# Side-chain changes in a nanobody against FeaR

The target was the transcriptional activator FeaR from Klebsiella pneumoniae.

Target sequence: MRPVLHQRDPAPSRREKQFQKIIALIDASIQSEHLRPEWLASETGMSVRSLYRLFADQGLVVAQYIKNRRLDLCAQALQNVHDDEKLAGIGYRWGFSDHSHFSTAFKQRFGVTPGEYRKRCR

Starting nanobody, numbered sequentially along the chain: EVQLVESGGGLVQPGGSLRLSCAASGFFFQFFDMSWVRQAPGKGLEWIGRIMTGGGTAYNPSLQSLVTISRDNSKNTLYLQMNSLRAEDTATYYCARIRYGSDAFDYWGQGTTVTVSS

This is the structural model for those sequences.
């Protein structure tokens, strides 16, 4: 048996690497309405509890992260002055399955409805 | 450890402009909404606005025409641009991290002081 000294530059830990892979999977799947914590845990081969802990270690909540990511993408779409589309379609495009829930969540995050937000950007 | 360090304060004449910076460390800055708050001498805290991770902003309506919040995730830095400054904008300016999933602030900087005086 020999002593081993470990001296390393700061590198992502195994948990940090897992976290970043999960973030990449979320980004790749963000338009799917089936993206949820349970599906994400299944796709990455971990328990839902481990998934929640991994996000909590970073001060994050996984379900809220997914919702916030979708809402931010919706806001970017609403800022596109060449996109003259229906408000219901924007929520659906970014993974919301219910326009009423989309509008409520959007207002909670941005302080105004999606319609009001688009109007301010024009 | 989460740290937020404001800079860029100082003395400026009325009508002038100033950009404040907030250097963030100890957390993944790009995943957190951030906020600016100020406190004039002898007064309570006044919320200025927030910026979401995707770049969207929300402002205190009374300040909306005077301020712009931006962020540079590659530099872990939050910015506050202030224009047309008046004596009543004299205050200590703080950046704050918004606790995930809430409107509460879980970490604050020590502040940078802006004095607007002729």
């Amino acid at each position: 048996m020999r002593p081993v000294l470990h001296q390393r530059d700061p590198a992502p830990s195994r948990r940090e690497k897992q976290f970043q892979k999960i973030i990449a999977l979320i980004d790749a799947s963000i338009q799917s309405e089936h993206l949820r914590p349970e599906w994400l845990a299944s796709e990455t081969g971990m328990s839902v509890r481990s998934l929640y802990r991994l996000f909590a270690d970073q001060g994050l909540v996984v379900a809220q992260y997914i919702k916030n990511r979708r809402l931010d993408l919706c806001a970017q779409a609403l800022q596109n002055v060449h996109d003259d589309e229906k408000l219901a379609g924007i929520g659906y495009r970014w993974g919301f399955s219910d326009h009423s829930h989309f509008s409520t969540a959007f207002k909670q995050r941005f302080g105004v409805t999606p319609g009001e937000y688009r109007k301010r950007c024009r | 450890e989460v740290q937020l360090v404001e800079s860029g304060g100082g003395l400026v004449q009325p009508g002038g402009s100033l950009r404040l910076s907030c250097a963030a460390s100890g957390f993944f800055f790009q995943f957190f909404d951030m906020s600016w708050v100020r406190q004039a001498p002898g007064k309570g805290l006044e919320w200025i606005g927030r910026i979401m991770t995707g770049g969207g902003t929300a402002y205190n309506p009374s300040l909306q025409s005077l301020v712009t919040i931006s962020r540079d995730n590659s530099k872990n830095t939050l910015y506050l641009q202030m224009n047309s400054l008046r004596a009543e904008d004299t205050a200590t300016y703080y950046c704050a991290r918004i606790r995930y999933g809430s409107d509460a602030f879980d970490y604050w900087g020590q502040g940078t002081t802006v004095t607007v005086s002729s």

All structures and binding outcomes described here were predicted by computation, and none was measured in an assay.

## 1. Y100K

Carrying Y100K, the binder was predicted to attach to the target far less firmly. Tyr100, in the binder's CDR3, had rested against target Leu60, Val61, Gln64 and Tyr65. With lysine, no reliable binding pose emerged. A flexible, charged chain was probably a poor substitute for a ring on this largely nonpolar patch.

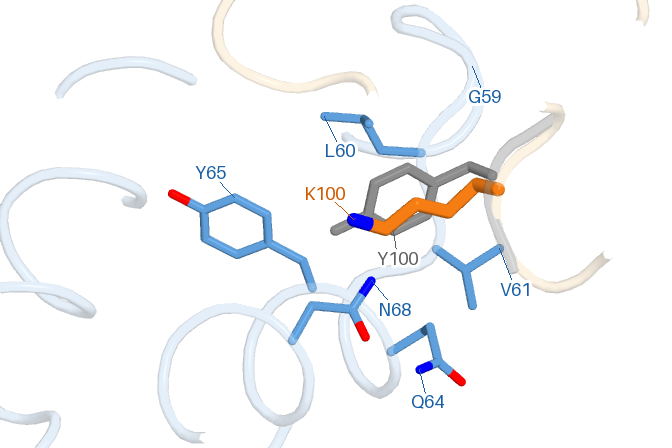
Y100K laid onto the earlier pose near target Leu60, Val61, Gln64 and Tyr65, with the old side chain gray, the new one orange and target residues blue. Here and below, any dashes link polar atoms that lie close in one sampled model; a bond that most other predictions lack is treated as absent in the text.

## 2. F29I/D33W

With F29I/D33W, predicted binding was much poorer. In the binder's CDR1, Phe29 had made no lasting target contact, whereas Asp33 had formed a salt bridge with target Arg109. The variant could not be placed with confidence. Losing the charge pair was the likelier cause, although the mutations were not separated.

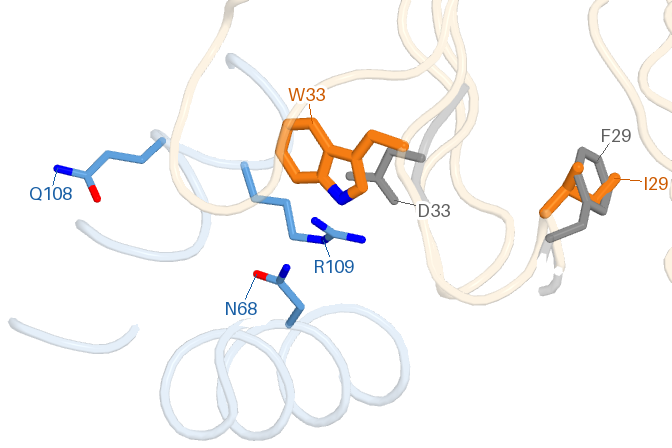
F29I/D33W laid onto the earlier pose, with target Asn68, Gln108 and Arg109.

## 3. F28Y/M52F

The F28Y/M52F variant was expected to bind more tightly than the starting design and became the best design so far. Binder Tyr28, in CDR1, kept the packing against target Phe19 and Gln58 and added a hydrogen bond to Gln20. Binder Phe52, in CDR2, lay against target Arg109 and Phe110, as methionine had. Target Arg109 also gained a hydrogen bond to binder Thr53 and a like-charged neighbor in binder Arg50. This comparison alone could not assign credit to either mutation.

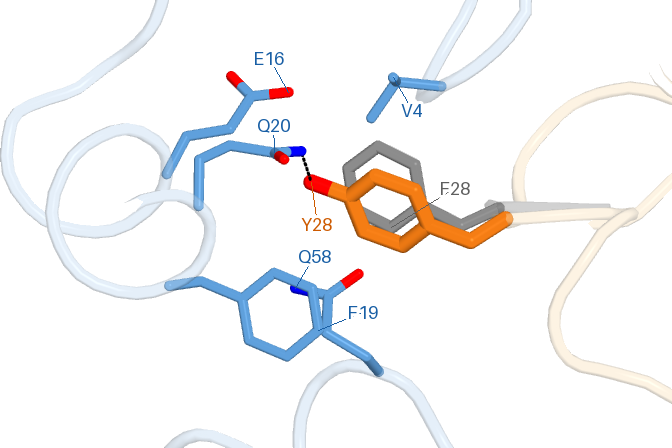
F28Y with target Phe19, Gln20 and Gln58.

## 4. T53Y

Variant T53Y behaved in the predictions as a severely compromised binder. Thr53, in the binder's CDR2, had hydrogen-bonded to target Asp72 and Arg109. Tyrosine packed against both and Asn68, and bonded to Asp72 and the backbone of Asn68 and Arg69. However, the pose shifted, separating binder Phe31 from target Ile23 and breaking the backbone hydrogen bond from binder Gly54 to target Asp72. Accommodating the ring apparently cost more than its contacts returned.

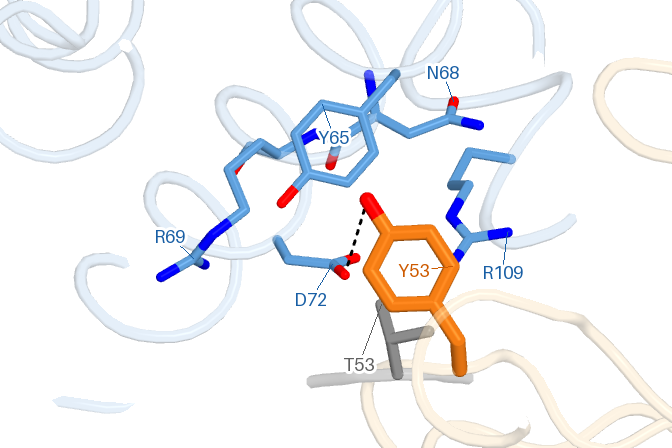
T53Y with target Asn68, Arg69, Asp72 and Arg109.

## 5. Y28F/Y100D

The Y28F/Y100D variant lost much of its predicted affinity and had no dependable pose. Binder position 28 gave up the hydroxyl that bonded to target Gln20. Binder position 100 lost the tyrosine that covered the target's Leu60 patch and bonded to Asn68. Because Phe28 had been compatible with the starting pose, suspicion fell on placing a charge at position 100 again.

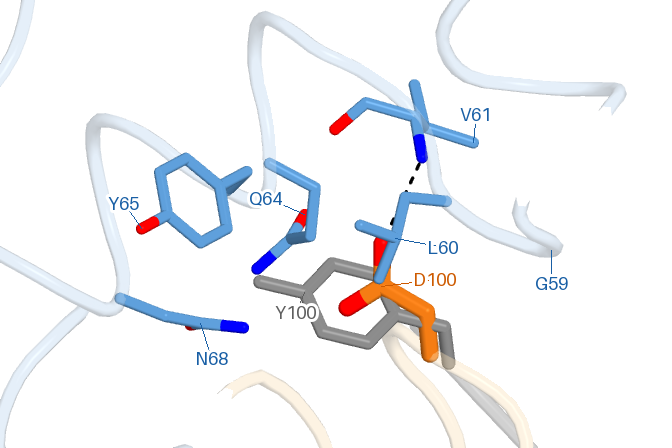
Y100D with target Leu60, Val61, Gln64, Tyr65 and Asn68.

## 6. Y28G

Introduced into the binder, Y28G left the computed affinity about the same. Glycine kept none of the tyrosine's contacts with target Phe19, Gln20 and Gln58, which suggested that they contributed little overall. The best design so far retained Tyr28.

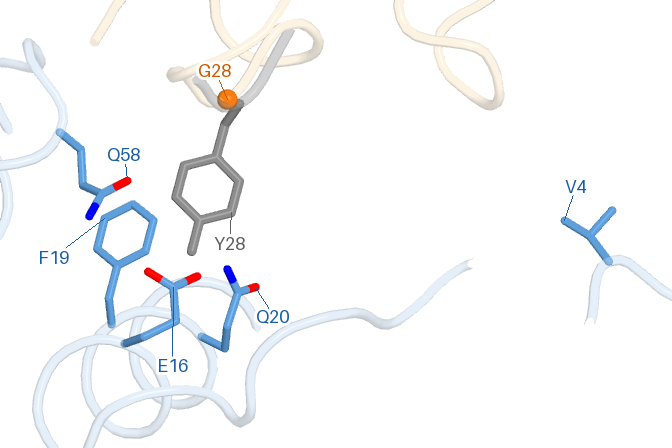
Y28G with target Phe19, Gln20 and Gln58.

## 7. F52M

Carrying F52M, the binder was predicted to hold the target far less firmly. The ring that had lain against target Arg109 and Phe110 was gone, and no trustworthy pose remained. This reversal pointed to binder Phe52 as the source of the gain in variant 3, plausibly because a flat ring suits both arginine and phenylalanine. The contacts did not explain the size of the drop, since Met52 had reached the same residues in the starting design.

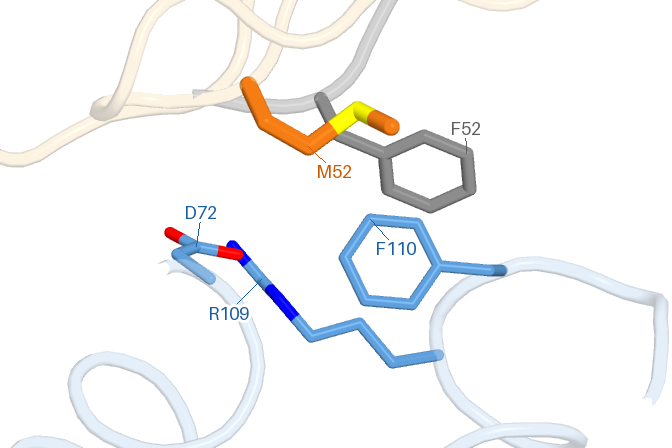
F52M with target Asp72, Arg109 and Phe110.

## 8. F31V

When F31V was made, modelled binding was far poorer. Phe31, in the binder's CDR1, had filled a hydrophobic site formed by target Phe19, Ile23, Leu60 and Tyr65. Valine reached only the last two. The pose shifted, and new contacts elsewhere came with the loss of hydrogen bonds to target Gln20 and Asn68. Valine seemed too small to span the site.

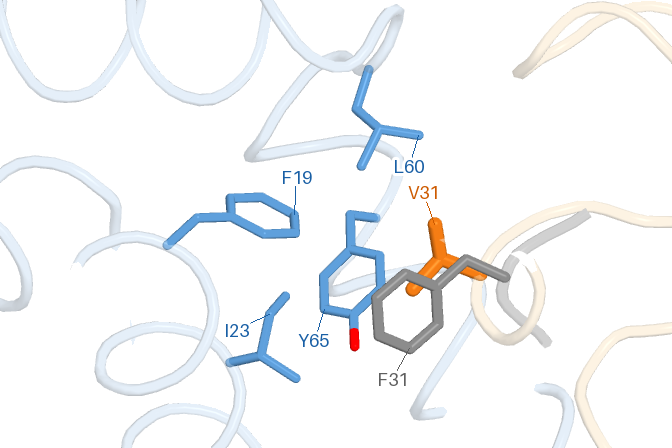
F31V with target Phe19, Ile23, Leu60 and Tyr65.

## 9. F31Y

Taken alone, F31Y was expected to give weaker binding than the best design so far. Tyrosine still met target Phe19, Leu60 and Tyr65 but missed Ile23. The binder moved, its Tyr100 gaining a hydrogen bond to the backbone of target Tyr65 and its Gly54 losing the one to target Asp72. Keeping a ring probably limited the damage, while the hydroxyl fitted poorly among nonpolar neighbors.

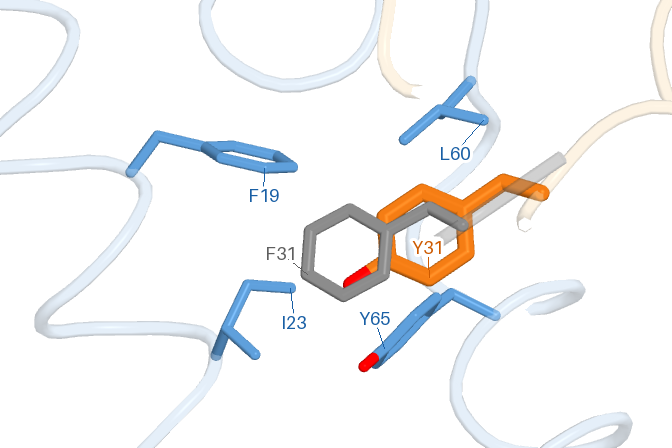
F31Y with target Phe19, Ile23, Leu60 and Tyr65.

## 10. T53A

Variant T53A behaved computationally as an improved binder and became the best design so far. Alanine gave up threonine's hydrogen bonds to target Asp72 and Arg109 and only grazed those residues, but the backbone of binder Gly54 gained a bond to target Gln76. A small side chain may have let CDR2 settle more favorably, consistent with the penalty for tyrosine here.

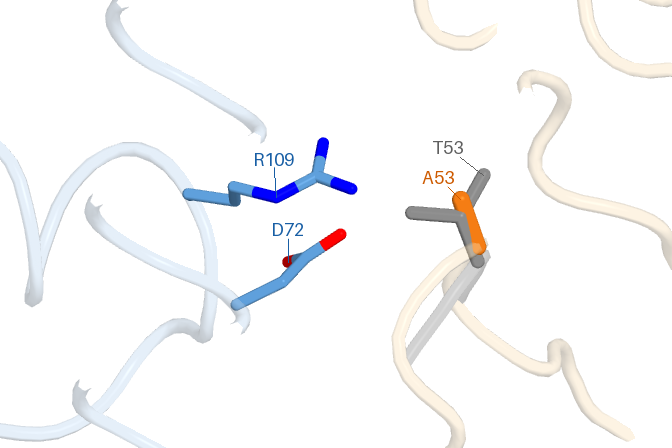
T53A with target Asp72 and Arg109.

## 11. F31W

The F31W variant lost predicted affinity. Tryptophan lay against target Tyr65 and Arg69, abandoning Phe19, Ile23 and Leu60. Its double ring was probably too large for the site that phenylalanine had occupied.

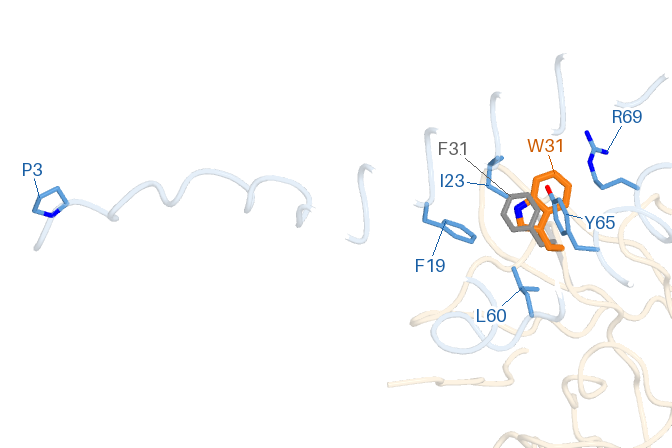
F31W with target Phe19, Ile23, Leu60, Tyr65 and Arg69.

## 12. Q30F

Introduced into the binder's CDR1, Q30F gave a greatly reduced computed affinity. Glutamine had made no persistent target contact, and phenylalanine merely brushed target Tyr65, while binder Phe32 lost its packing against target Gly59. The added bulk may have disturbed the loop, but these small changes did not fully explain the loss.

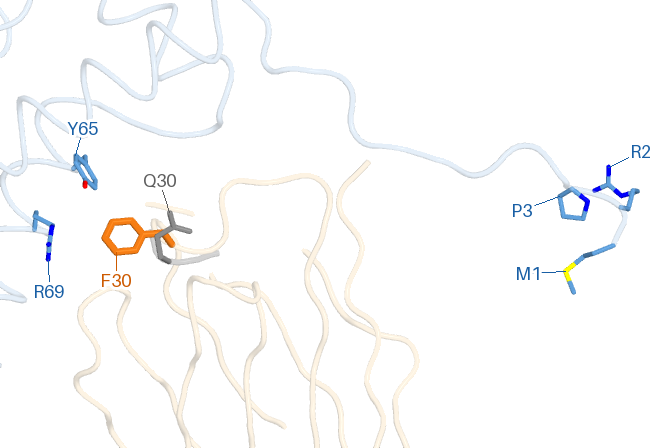
Q30F with target Pro3, Tyr65 and Arg69.

## 13. Y28T/T57Q

Carrying Y28T/T57Q, the binder was predicted to attach much less firmly. Binder Thr28 replaced packing against target Phe19 and Gln58 with a hydrogen bond to Gln58. In CDR2, binder Thr57 had made a backbone hydrogen bond to target Arg120, whereas glutamine found no stable partner. Binder Tyr100 also lost contact with target Val61. The earlier tolerance of glycine at position 28 hinted at T57Q, but no variant isolated it.

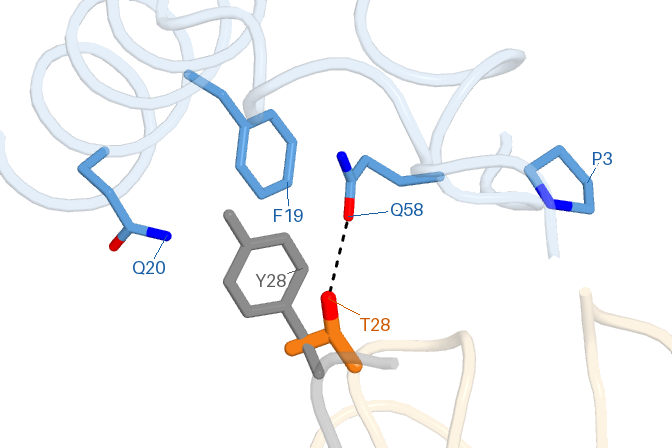
Y28T with target Phe19, Gln20 and Gln58.

## 14. F52I/Y100F

With F52I/Y100F, binding was expected to be far poorer. Both new side chains kept their packing partners, but binder Phe100 lacked the hydroxyl for target Asn68, and binder Gly54 lost its bonds to target Asp72 and Gln76. Binder Arg50 exchanged its like-charge approach to target Arg109 for a bond to that residue's backbone, evidently without compensating. The branched shape of isoleucine, the missing hydroxyl or both could have been responsible.

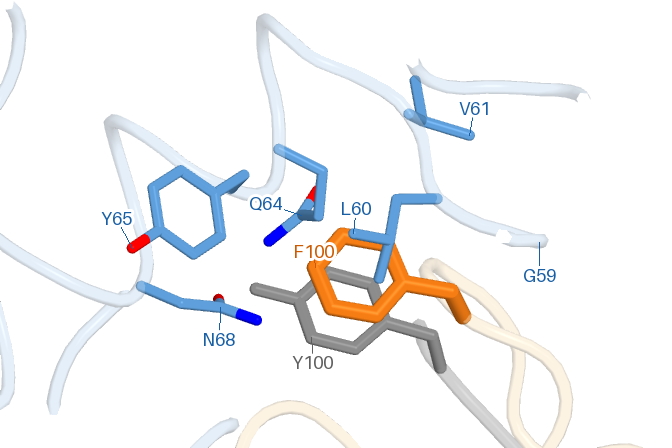
Y100F with target Leu60, Val61, Gln64, Tyr65 and Asn68.

## 15. D33Y

Taken alone, the D33Y variant was predicted to bind far less tightly than the best design so far. Binder Asp33 had sat near the like-charged target Asp72, but had also formed the salt bridge with target Arg109. As in the variant containing D33W, no convincing pose emerged. The lost charge pair probably mattered, though added bulk may have contributed in both cases.

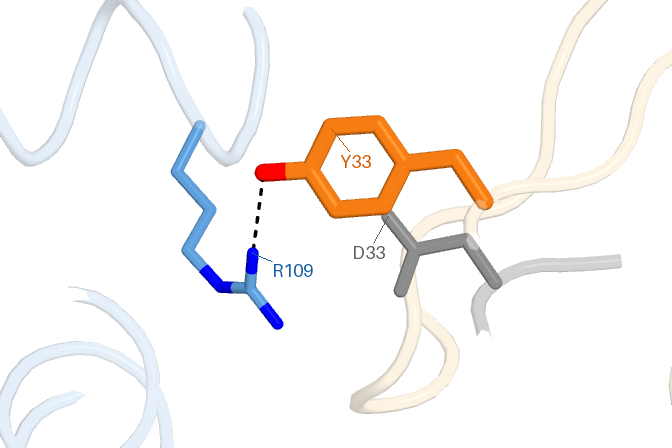
D33Y with target Arg109.

## 16. G56A

Variant G56A behaved in the predictions as an improved binder and was carried forward. Gly56, in the binder's CDR2, had only skimmed target Gln79 and Tyr117, whereas alanine packed against target Phe110. Its methyl group probably extended the nonpolar contact already made there by binder Phe52.

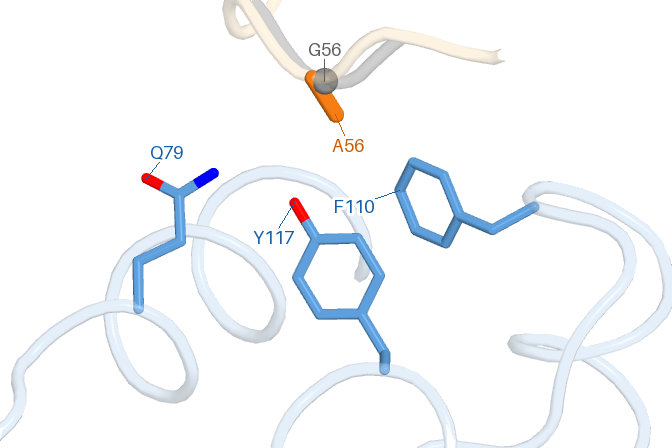
G56A with target Gln79, Phe110 and Tyr117.

## The resulting design

The best design overall carried F28Y/M52F/T53A/G56A and was predicted to bind far better than the start, with a confidently modelled interface.

Final sequence: EVQLVESGGGLVQPGGSLRLSCAASGFYFQFFDMSWVRQAPGKGLEWIGRIFAGGATAYNPSLQSLVTISRDNSKNTLYLQMNSLRAEDTATYYCARIRYGSDAFDYWGQGTTVTVSS

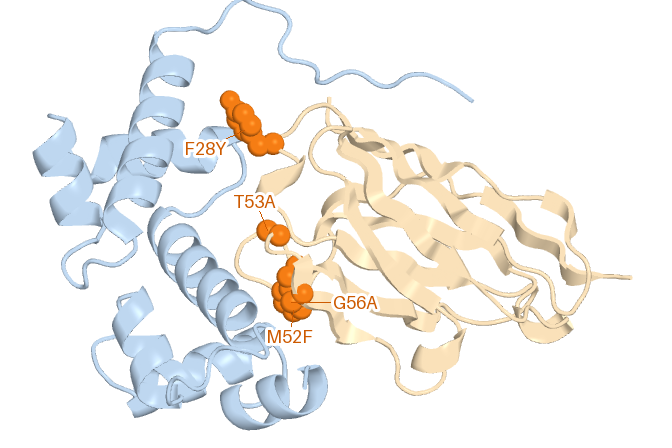
The whole final complex, with the target pale blue, the binder pale orange and the side chains of F28Y/M52F/T53A/G56A as orange spheres.

## What this target wants from a binder

The predictions favored aromatic rings at three binder positions. Phe31 fitted the hydrophobic site of target Phe19, Ile23, Leu60 and Tyr65 better than smaller, larger or more polar replacements. Tyr100 covered target Leu60, Gln64 and Tyr65 and bonded to Asn68. Phe52 lay against target Arg109 and Phe110. Binder Phe32 also packed against target Gly59 and Leu60, but was never varied.

Around these rings, the predictions favored an acidic Asp33 on the binder, paired with target Arg109, and alanines at binder positions 53 and 56. These small side chains appeared to let the binder's Gly54 backbone reach target Asp72 and Gln76 and to add packing against target Phe110. Binder position 28 could lose its side chain with little predicted effect.

The binder changes to avoid were a charge at position 100, a return to methionine at 52, and bulky rings at 30, 33 or 53. Extra contacts did not help when they displaced the binder from the ones it already made.